Biochemist: The site is a stretch of beta strands where greasy side chains and glycines, which have no side chain to grip, lie close to aspartates. A binder has to cover the oily surface while accommodating those charges. The target is an outer membrane protein beta-barrel domain-containing protein from Vibrio, possibly just one domain of it, and the binder is a 63-residue minibinder.

Target: MKNTILFLLLLPFASTSLMANEFNGSRIGAGFGWATADYDSYSTWYDGRTGDGISVTYGYDFNRVVGLNINYQKNDGTVDKSEFSGATYSLDLDIGWAFTFDSWSLKPYGALGFGKHSQDIKQYLGTSCSYGVCKDEFNEESIDGSGLSLGFGVRAQMNNGLYVELRDDALLVDSDSISGRTALIGGFKF

Starting binder: DEEVKIVIIFMIILLKFYKKFIKKHYKKGSKSYKYKIKFAKIMIKIFKKILKKIEEEEEEEEQ

Predicted complex (target, then binder):
């Protein structure tokens, strides 16, 4: 069954030779993203935003259906005095259909891959005061893990190679913890 | 024709899998949960509409 399904998926792509070279090529892009998480591990409990930062993608489109992406996103910032510092790396395949128009194309896609998430958290606990001296209290935690990544997005590309995309992913960090990211990326295909 | 339909069906399956993945790992009622589920539902609806339109065009061409 699995081999038959894989074979059936490959046959239509092999028959698109007329269109294959129109869509193949490398992409490099950069933009801005933000992250959320639901950490529920032995040492770390957190649900909310985990920072934002630059998002960078290198990709290669094989045809109008399948592309490969290497992604990096920095997850830094301060939220309600809590400090976040981290990054997410991923390698995924985007699978969709590039609909072509006169001067541009639009590719809605799903994404399936694998990623690594590393996040440091300096969690603000409150301020304690004693004898006129006040001190902020923090709890420092770290999450590091890797796992399955699932997501989707939409990529719009002009014939001159300029593209923009918006994507949203979720990455399994461990059995009970997940990290999500959303990224708006602009770049060039060559 | 058949290859675009197969790809769209596969994308719908991936979106359903994504919904399941979010339902399993995000707290229900959170802002992130709501937006991710809503996004997936909208995308599934769009892809089903596209699939139906492609099938209608094929029937017209066969006539």

Structural biologist: The binder meets those strands with two helices and the loop between them. Every structure and binding outcome we discuss is a computational prediction, not a measurement. Each candidate is compared with the reference, the best design so far.

Biochemist: The first candidate makes two substitutions in helix 2, K36→H and M43→F. What happens?

Structural biologist: A large predicted gain, and it becomes the reference. Binder K36 has a salt bridge to target D168 and a hydrogen bond to the D169 backbone; histidine instead hydrogen-bonds to T36 and D168 and rests on G180. Binder M43 hardly reaches the target, whereas phenylalanine covers F152, G153 and V154. Flat rings plausibly suit the open surface over glycines, though neither substitution can be credited alone.

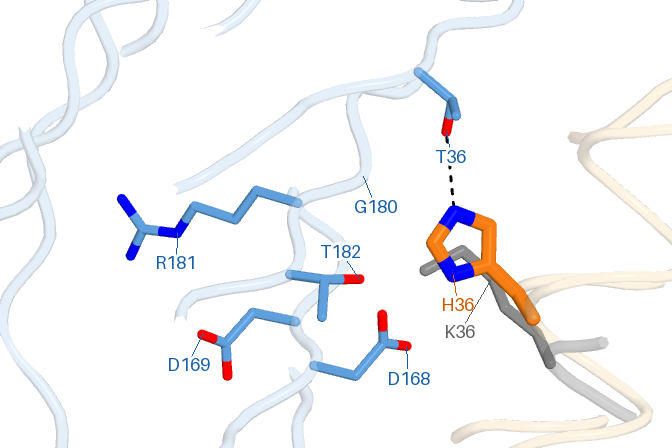
K36→H near target T36, D168 and G180, with the old side chain gray, the new one orange and target residues blue. Only one of the repeated predictions is pictured each time, with dashes for its possible hydrogen bonds; a bond that most other predictions lack is treated as absent in the text.

Biochemist: What about I8→L, F17→L and Y18→G in helix 1, with K27→A in the loop?

Structural biologist: The predicted loss is large, and the binder cannot be placed reliably. Binder I8 and F17 are peripheral, and K27 bonds to target D38 through its backbone. Y18, though, spans target L150, G151, F152, D169 and A170. Glycine removes that ring and tends to weaken helices, making it my main suspect.

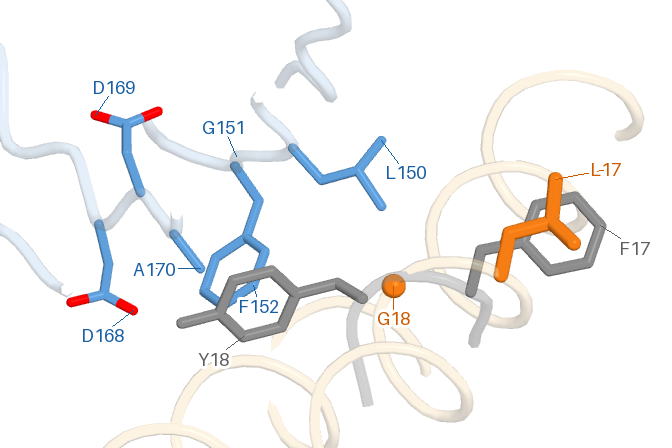
Y18→G and F17→L beside target L150, F152 and D168.

Biochemist: And H25→Y alone, at the end of helix 1?

Structural biologist: That gives a predicted gain and is carried forward. Histidine lies against target L172 and I178; tyrosine keeps both and reaches D176. The larger ring probably covers this hydrophobic patch more fully.

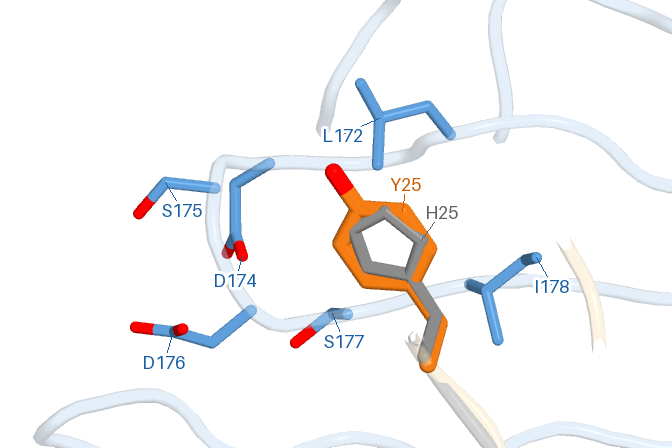
H25→Y with target L172, D176 and I178.

Biochemist: Next door in the loop, what does Y26→F do?

Structural biologist: Predicted binding is essentially unchanged, so the reference keeps tyrosine. The hydrogen bonds to target T36 and the G180 backbone disappear, but the ring sits against T36, A37, D38 and I178. The hydroxyl apparently adds little net benefit.

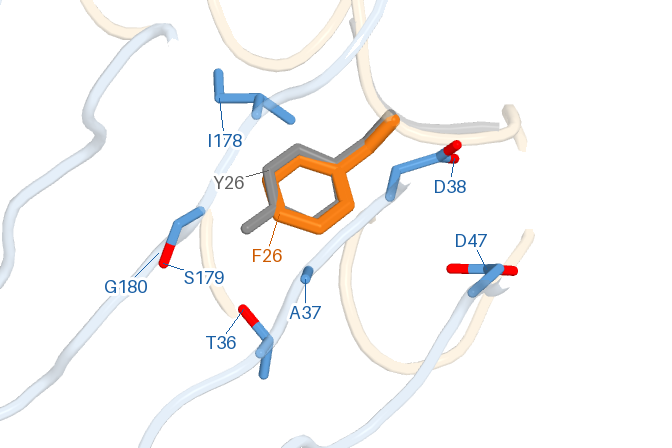
Y26→F among target T36, A37, D38 and I178.

Biochemist: Take V7→T in helix 1 with A40→G in helix 2.

Structural biologist: Together they bring a predicted loss. Binder V7 nestles against target V65, G96 and W97, while the similarly shaped but polar threonine retains only G96. Removing the methyl of A40 nearly ends its contact with target F152. Either thinning of the nonpolar interface could be responsible.

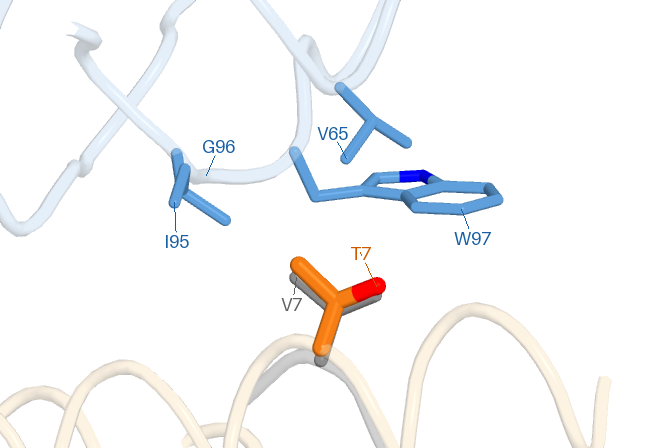
V7→T beside target V65, G96 and W97.

Biochemist: How do Y35→M and F39→H fare in helix 2?

Structural biologist: They produce a predicted loss. Methionine gives up the tyrosine's hydrogen bonds to target W34 and T182. Histidine at 39 keeps target F152 and hydrogen-bonds to D168, but leaves L166. The new polar contact seems not to repay what the pair surrenders.

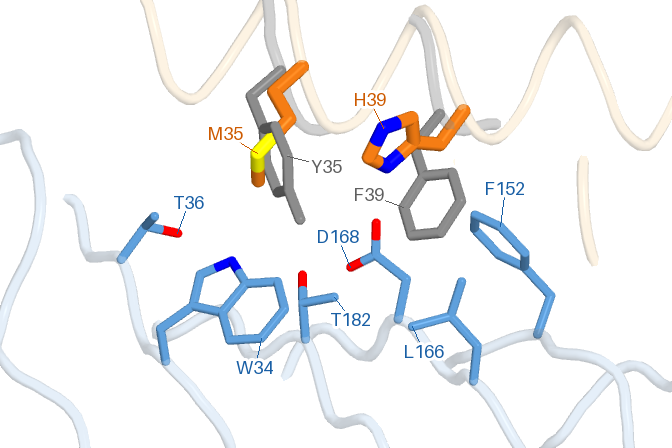
F39→H and Y35→M with target W34, F152, L166, D168 and T182.

Biochemist: Suppose we combine E3→R and L14→M in helix 1 with Y35→F and F43→S in helix 2.

Structural biologist: The result is a large predicted loss. Binder position 3 still touches target W97, and methionine at 14 adds A111 to G110. Phenylalanine at 35 stays against target W34 and T182 without hydrogen bonding. Serine at 43 keeps F152 but uncovers G153 and V154, a likely cost, although the substitutions cannot be separated.

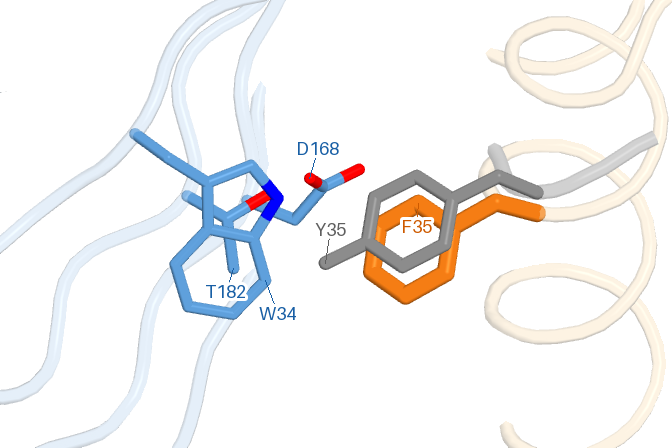
Y35→F near target W34 and T182.

Biochemist: What of F39→Q with F43→D?

Structural biologist: A large predicted loss, with no trustworthy placement of the binder. These phenylalanines, a helical turn apart, cover target F152, V154 and L166. An amide and a carboxylate would be costly to strip of water there, and the aspartate might also be repelled by target D168.

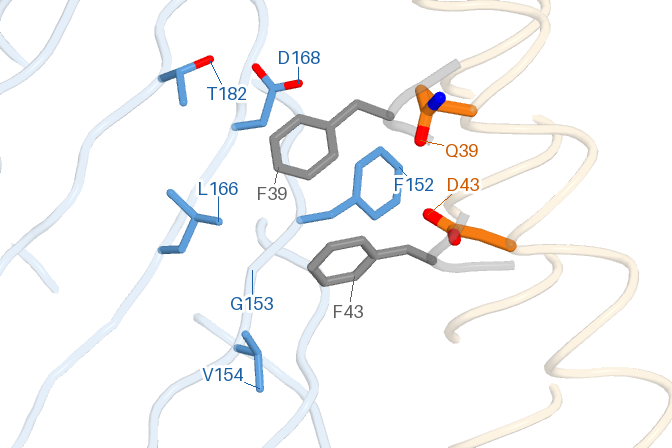
F39→Q and F43→D by target F152, V154, L166 and D168.

Biochemist: Back in the loop, what does S30→R do alone?

Structural biologist: It causes a large predicted loss. Serine only grazes target D47, and arginine lies against it. Binder K27 gains a salt bridge to target D40 and binder S32 a hydrogen bond to D47, while binder Y18 slips off target D169. The loop may be shifting, but these contacts do not explain so large a drop.

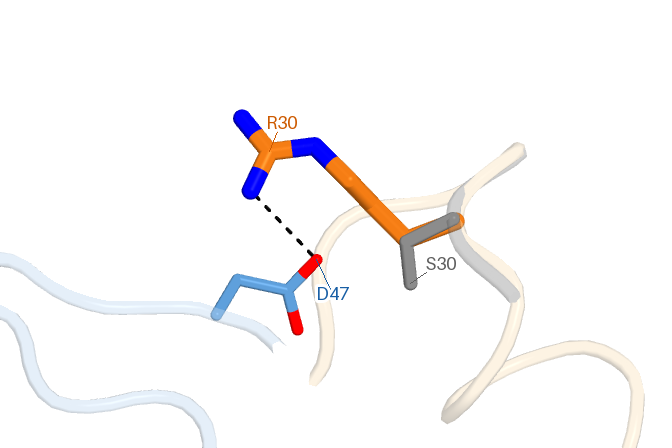
S30→R next to target D47.

Biochemist: And S32→Y with F39→L, both in helix 2?

Structural biologist: The pair comes out as a predicted loss. Tyrosine extends the serine's contact with target T36 to G48 and R49. Leucine keeps target F152 and D168 but misses L166, as histidine does. Being greasy may not suffice at 39, though the tyrosine could share the blame.

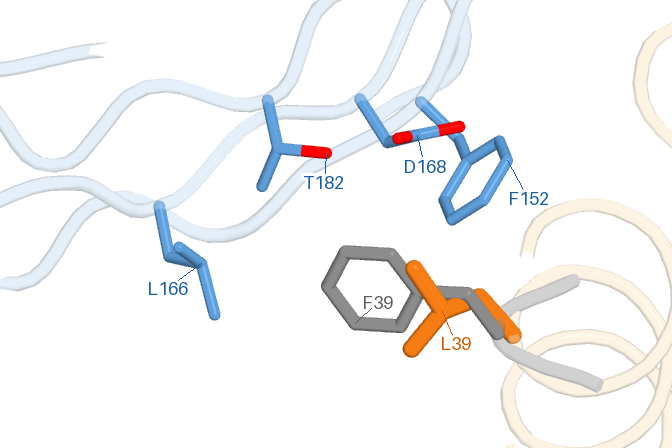
F39→L with target F152, L166 and D168.

Biochemist: What about F39→W with F43→L?

Structural biologist: Here the predicted loss is large. Both new residues touch only target F152, abandoning L166 and D168 from position 39, and G153 and V154 from 43. Both remain hydrophobic, so shape seems to matter.

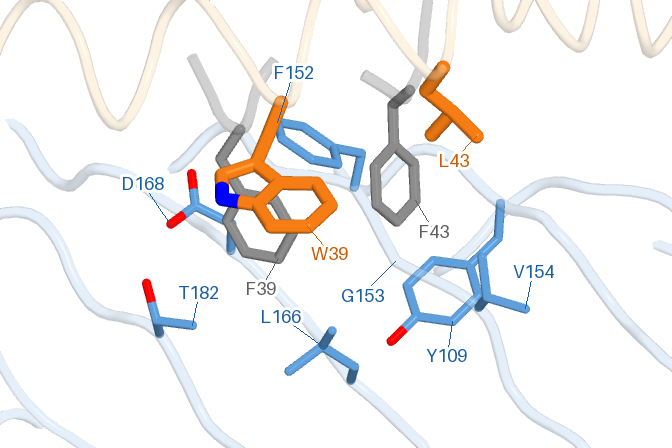
F43→L and F39→W near target F152, G153, V154 and L166.

Biochemist: How does Y26→V behave in the loop?

Structural biologist: On its own it gives a large predicted loss. Valine retains target D38 and I178 but loses T36, A37 and G180, and binder Y18, S32 and Y35 also shed contacts. Since phenylalanine is tolerated, I infer that the ring is what matters, perhaps by seating the loop and neighboring helices.

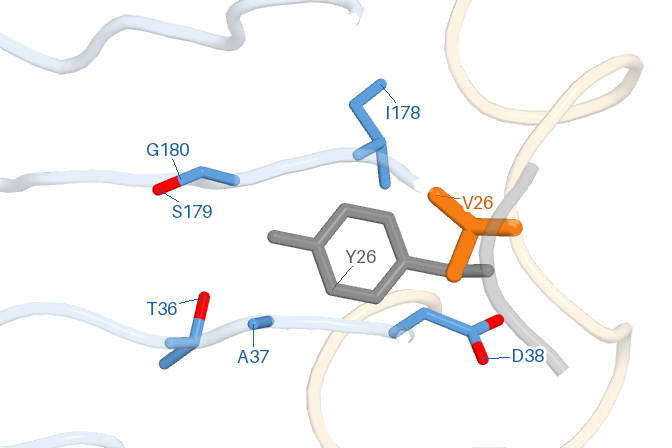
Y26→V with target T36, A37, D38 and I178.

Biochemist: Then Y18→V in helix 1, together with Y26→W?

Structural biologist: A large loss is predicted. Tryptophan still covers the tyrosine's patch, including target T36 and I178, though without its hydrogen bonds. Valine at 18 retains just target L150 and F152, losing G151, D168, D169 and A170. That shrinkage is the likelier cause, but tryptophan is not tested alone.

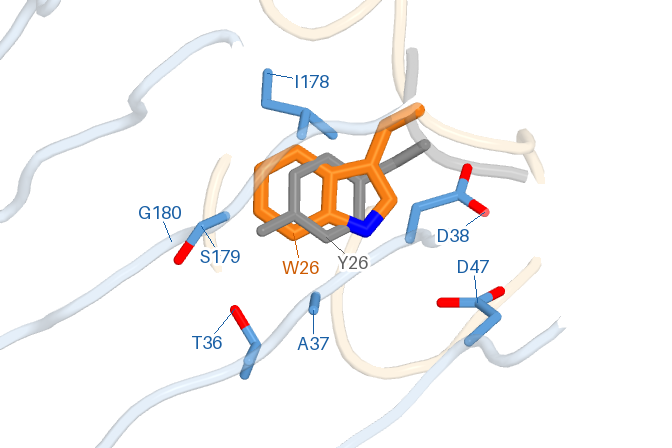
Y26→W among target T36, A37, D38, I178 and G180.

Biochemist: Consider F10→W, L15→Q, F17→S and I22→L, all in helix 1.

Structural biologist: They add up to a large predicted loss. Tryptophan has no stable contact where phenylalanine meets target I95, and binder M11 loses I95 too. Glutamine puts a polar group against target F152 in place of leucine. Positions 17 and 22 remain marginal, so I suspect the first two substitutions.

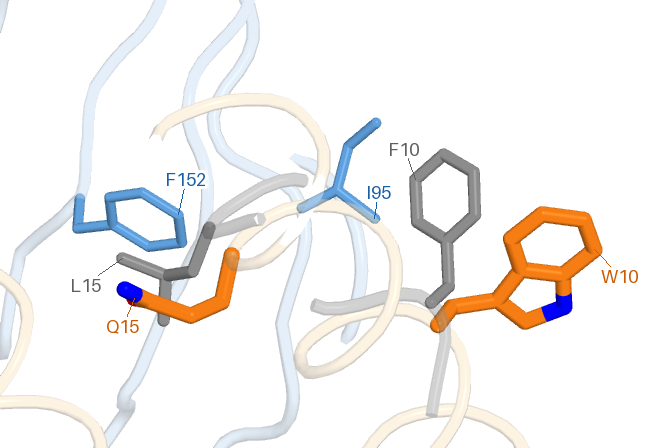
F10→W and L15→Q with target I95 and F152.

Biochemist: And L15→I by itself?

Structural biologist: No real change in predicted binding, and leucine stays. Both isomers touch target F152, although binder F21 loses target A170. This position appears to accept either aliphatic shape.

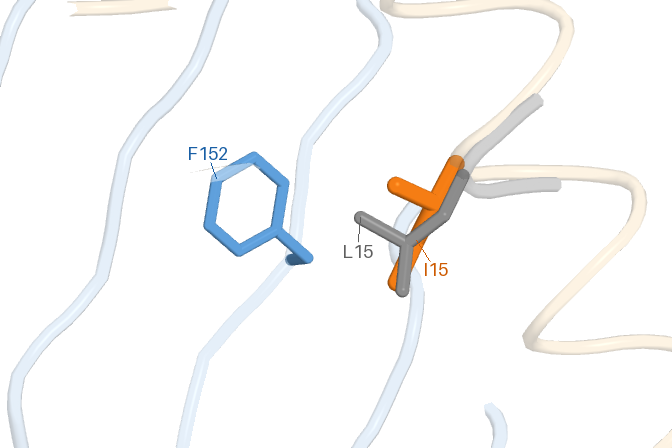
L15→I beside target F152.

Biochemist: What happens with F10→I, F17→A, Y18→F and F21→M along helix 1?

Structural biologist: This set yields a predicted gain and becomes the reference. Isoleucine keeps target I95, and position 17 remains peripheral. Phenylalanine at 18 preserves the tyrosine's packing without its hydrogen bond to target D168. Methionine at 21 loses target L148 but holds L150, A170, L172 and I178. The contacts do not explain the gain, though they suggest that hydrogen bond is dispensable.

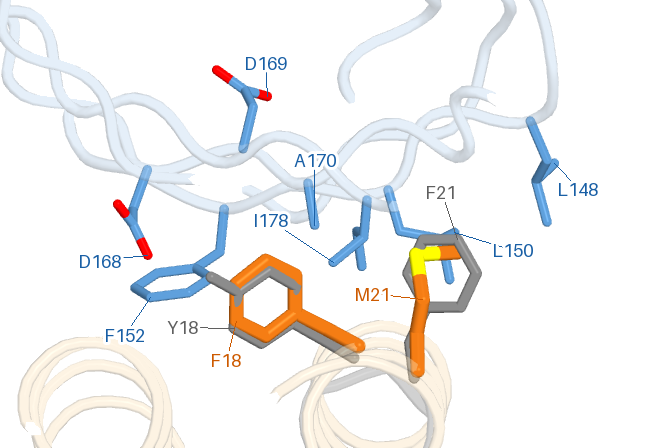
Y18→F and F21→M with target L150, F152, D168, A170 and I178.

Biochemist: From there, take E3→S, F18→Y and M21→Q in helix 1, and S30→D in the loop.

Structural biologist: That means a large predicted loss. Serine still touches target W97, and tyrosine regains the bond to D168 while losing G151. Glutamine lets go of target A170 and I178, and aspartate brings negative charge close to target D38 and D47. Tyrosine serves in earlier references, so poorer packing at 21 and repulsion at 30 are more plausible causes.

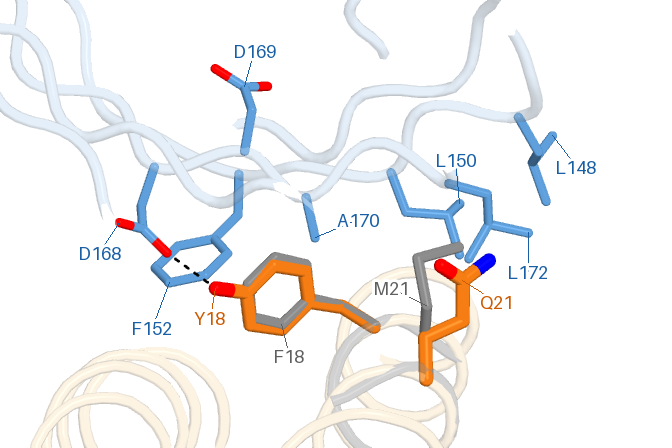
F18→Y and M21→Q near target L150, D168, A170 and L172.

Biochemist: What about V4→W and Y25→W in helix 1, with Y35→I and I50→L in helix 2?

Structural biologist: Predicted binding suffers a large loss. Tryptophan at 25 adds target S177 and a hydrogen bond to the S175 backbone, but at 4 it keeps W97 and loses F99. Position 50 still only brushes F99. Isoleucine at 35 disengages from target W34 and T182, while binder F39 and F43 lose target L166 and V154. Helix 2 may be sitting less snugly.

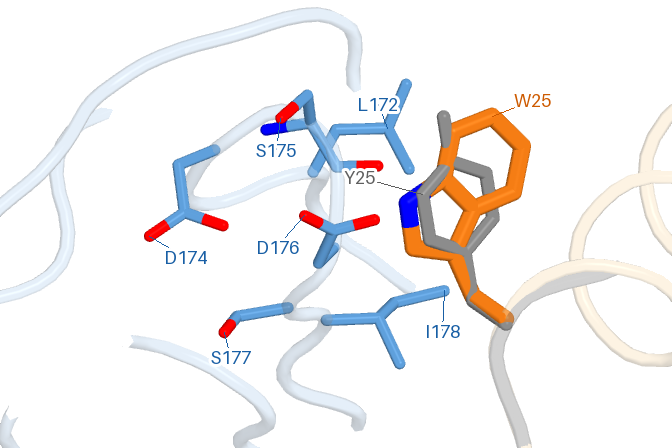
Y25→W with target L172, S175, D176, S177 and I178.

Biochemist: Which design is best overall?

Structural biologist: The one carrying F10→I, F17→A, Y18→F, F21→M, H25→Y, K36→H and M43→F. It shows a large predicted gain over the start, with a confidently modelled interface.

Final binder: DEEVKIVIIIMIILLKAFKKMIKKYYKKGSKSYKYHIKFAKIFIKIFKKILKKIEEEEEEEEQ

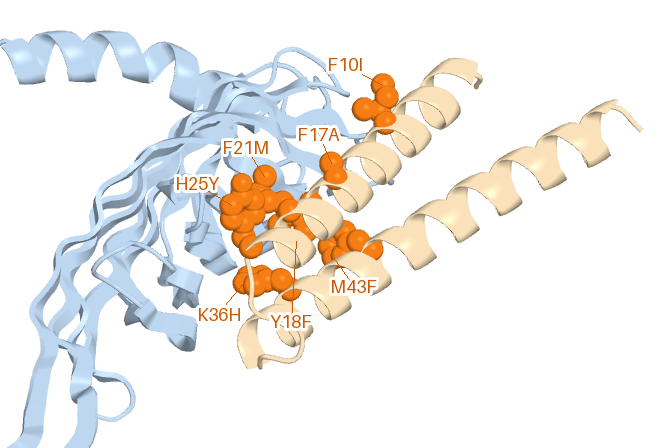
The whole final complex, with the target pale blue, the binder pale orange and side chains that differ from the start as orange spheres.

Biochemist: So what does this target want from a binder?

Structural biologist: The predictions favor broad nonpolar coverage around target F152, with an aromatic ring at binder 18 and phenylalanines at 39 and 43. They favor tyrosine at binder 25 and a hydrophobic residue at 21 over target L172 and I178, and tyrosine or phenylalanine at 26. Nonpolar residues at binder 7, 10, 11 and 15 extend the interface along helix 1, while Y35 and H36 supply hydrogen bonds from helix 2. The clearest single-substitution evidence is at 25 and 26; most other preferences are inferred from combinations.

The predictions disfavor shrinking the central rings, putting polar groups on the greasy patches, and arginine, or possibly aspartate, at binder 30. Extra bulk or an added hydrogen bond is no guarantee of a predicted gain, particularly when existing packing is lost.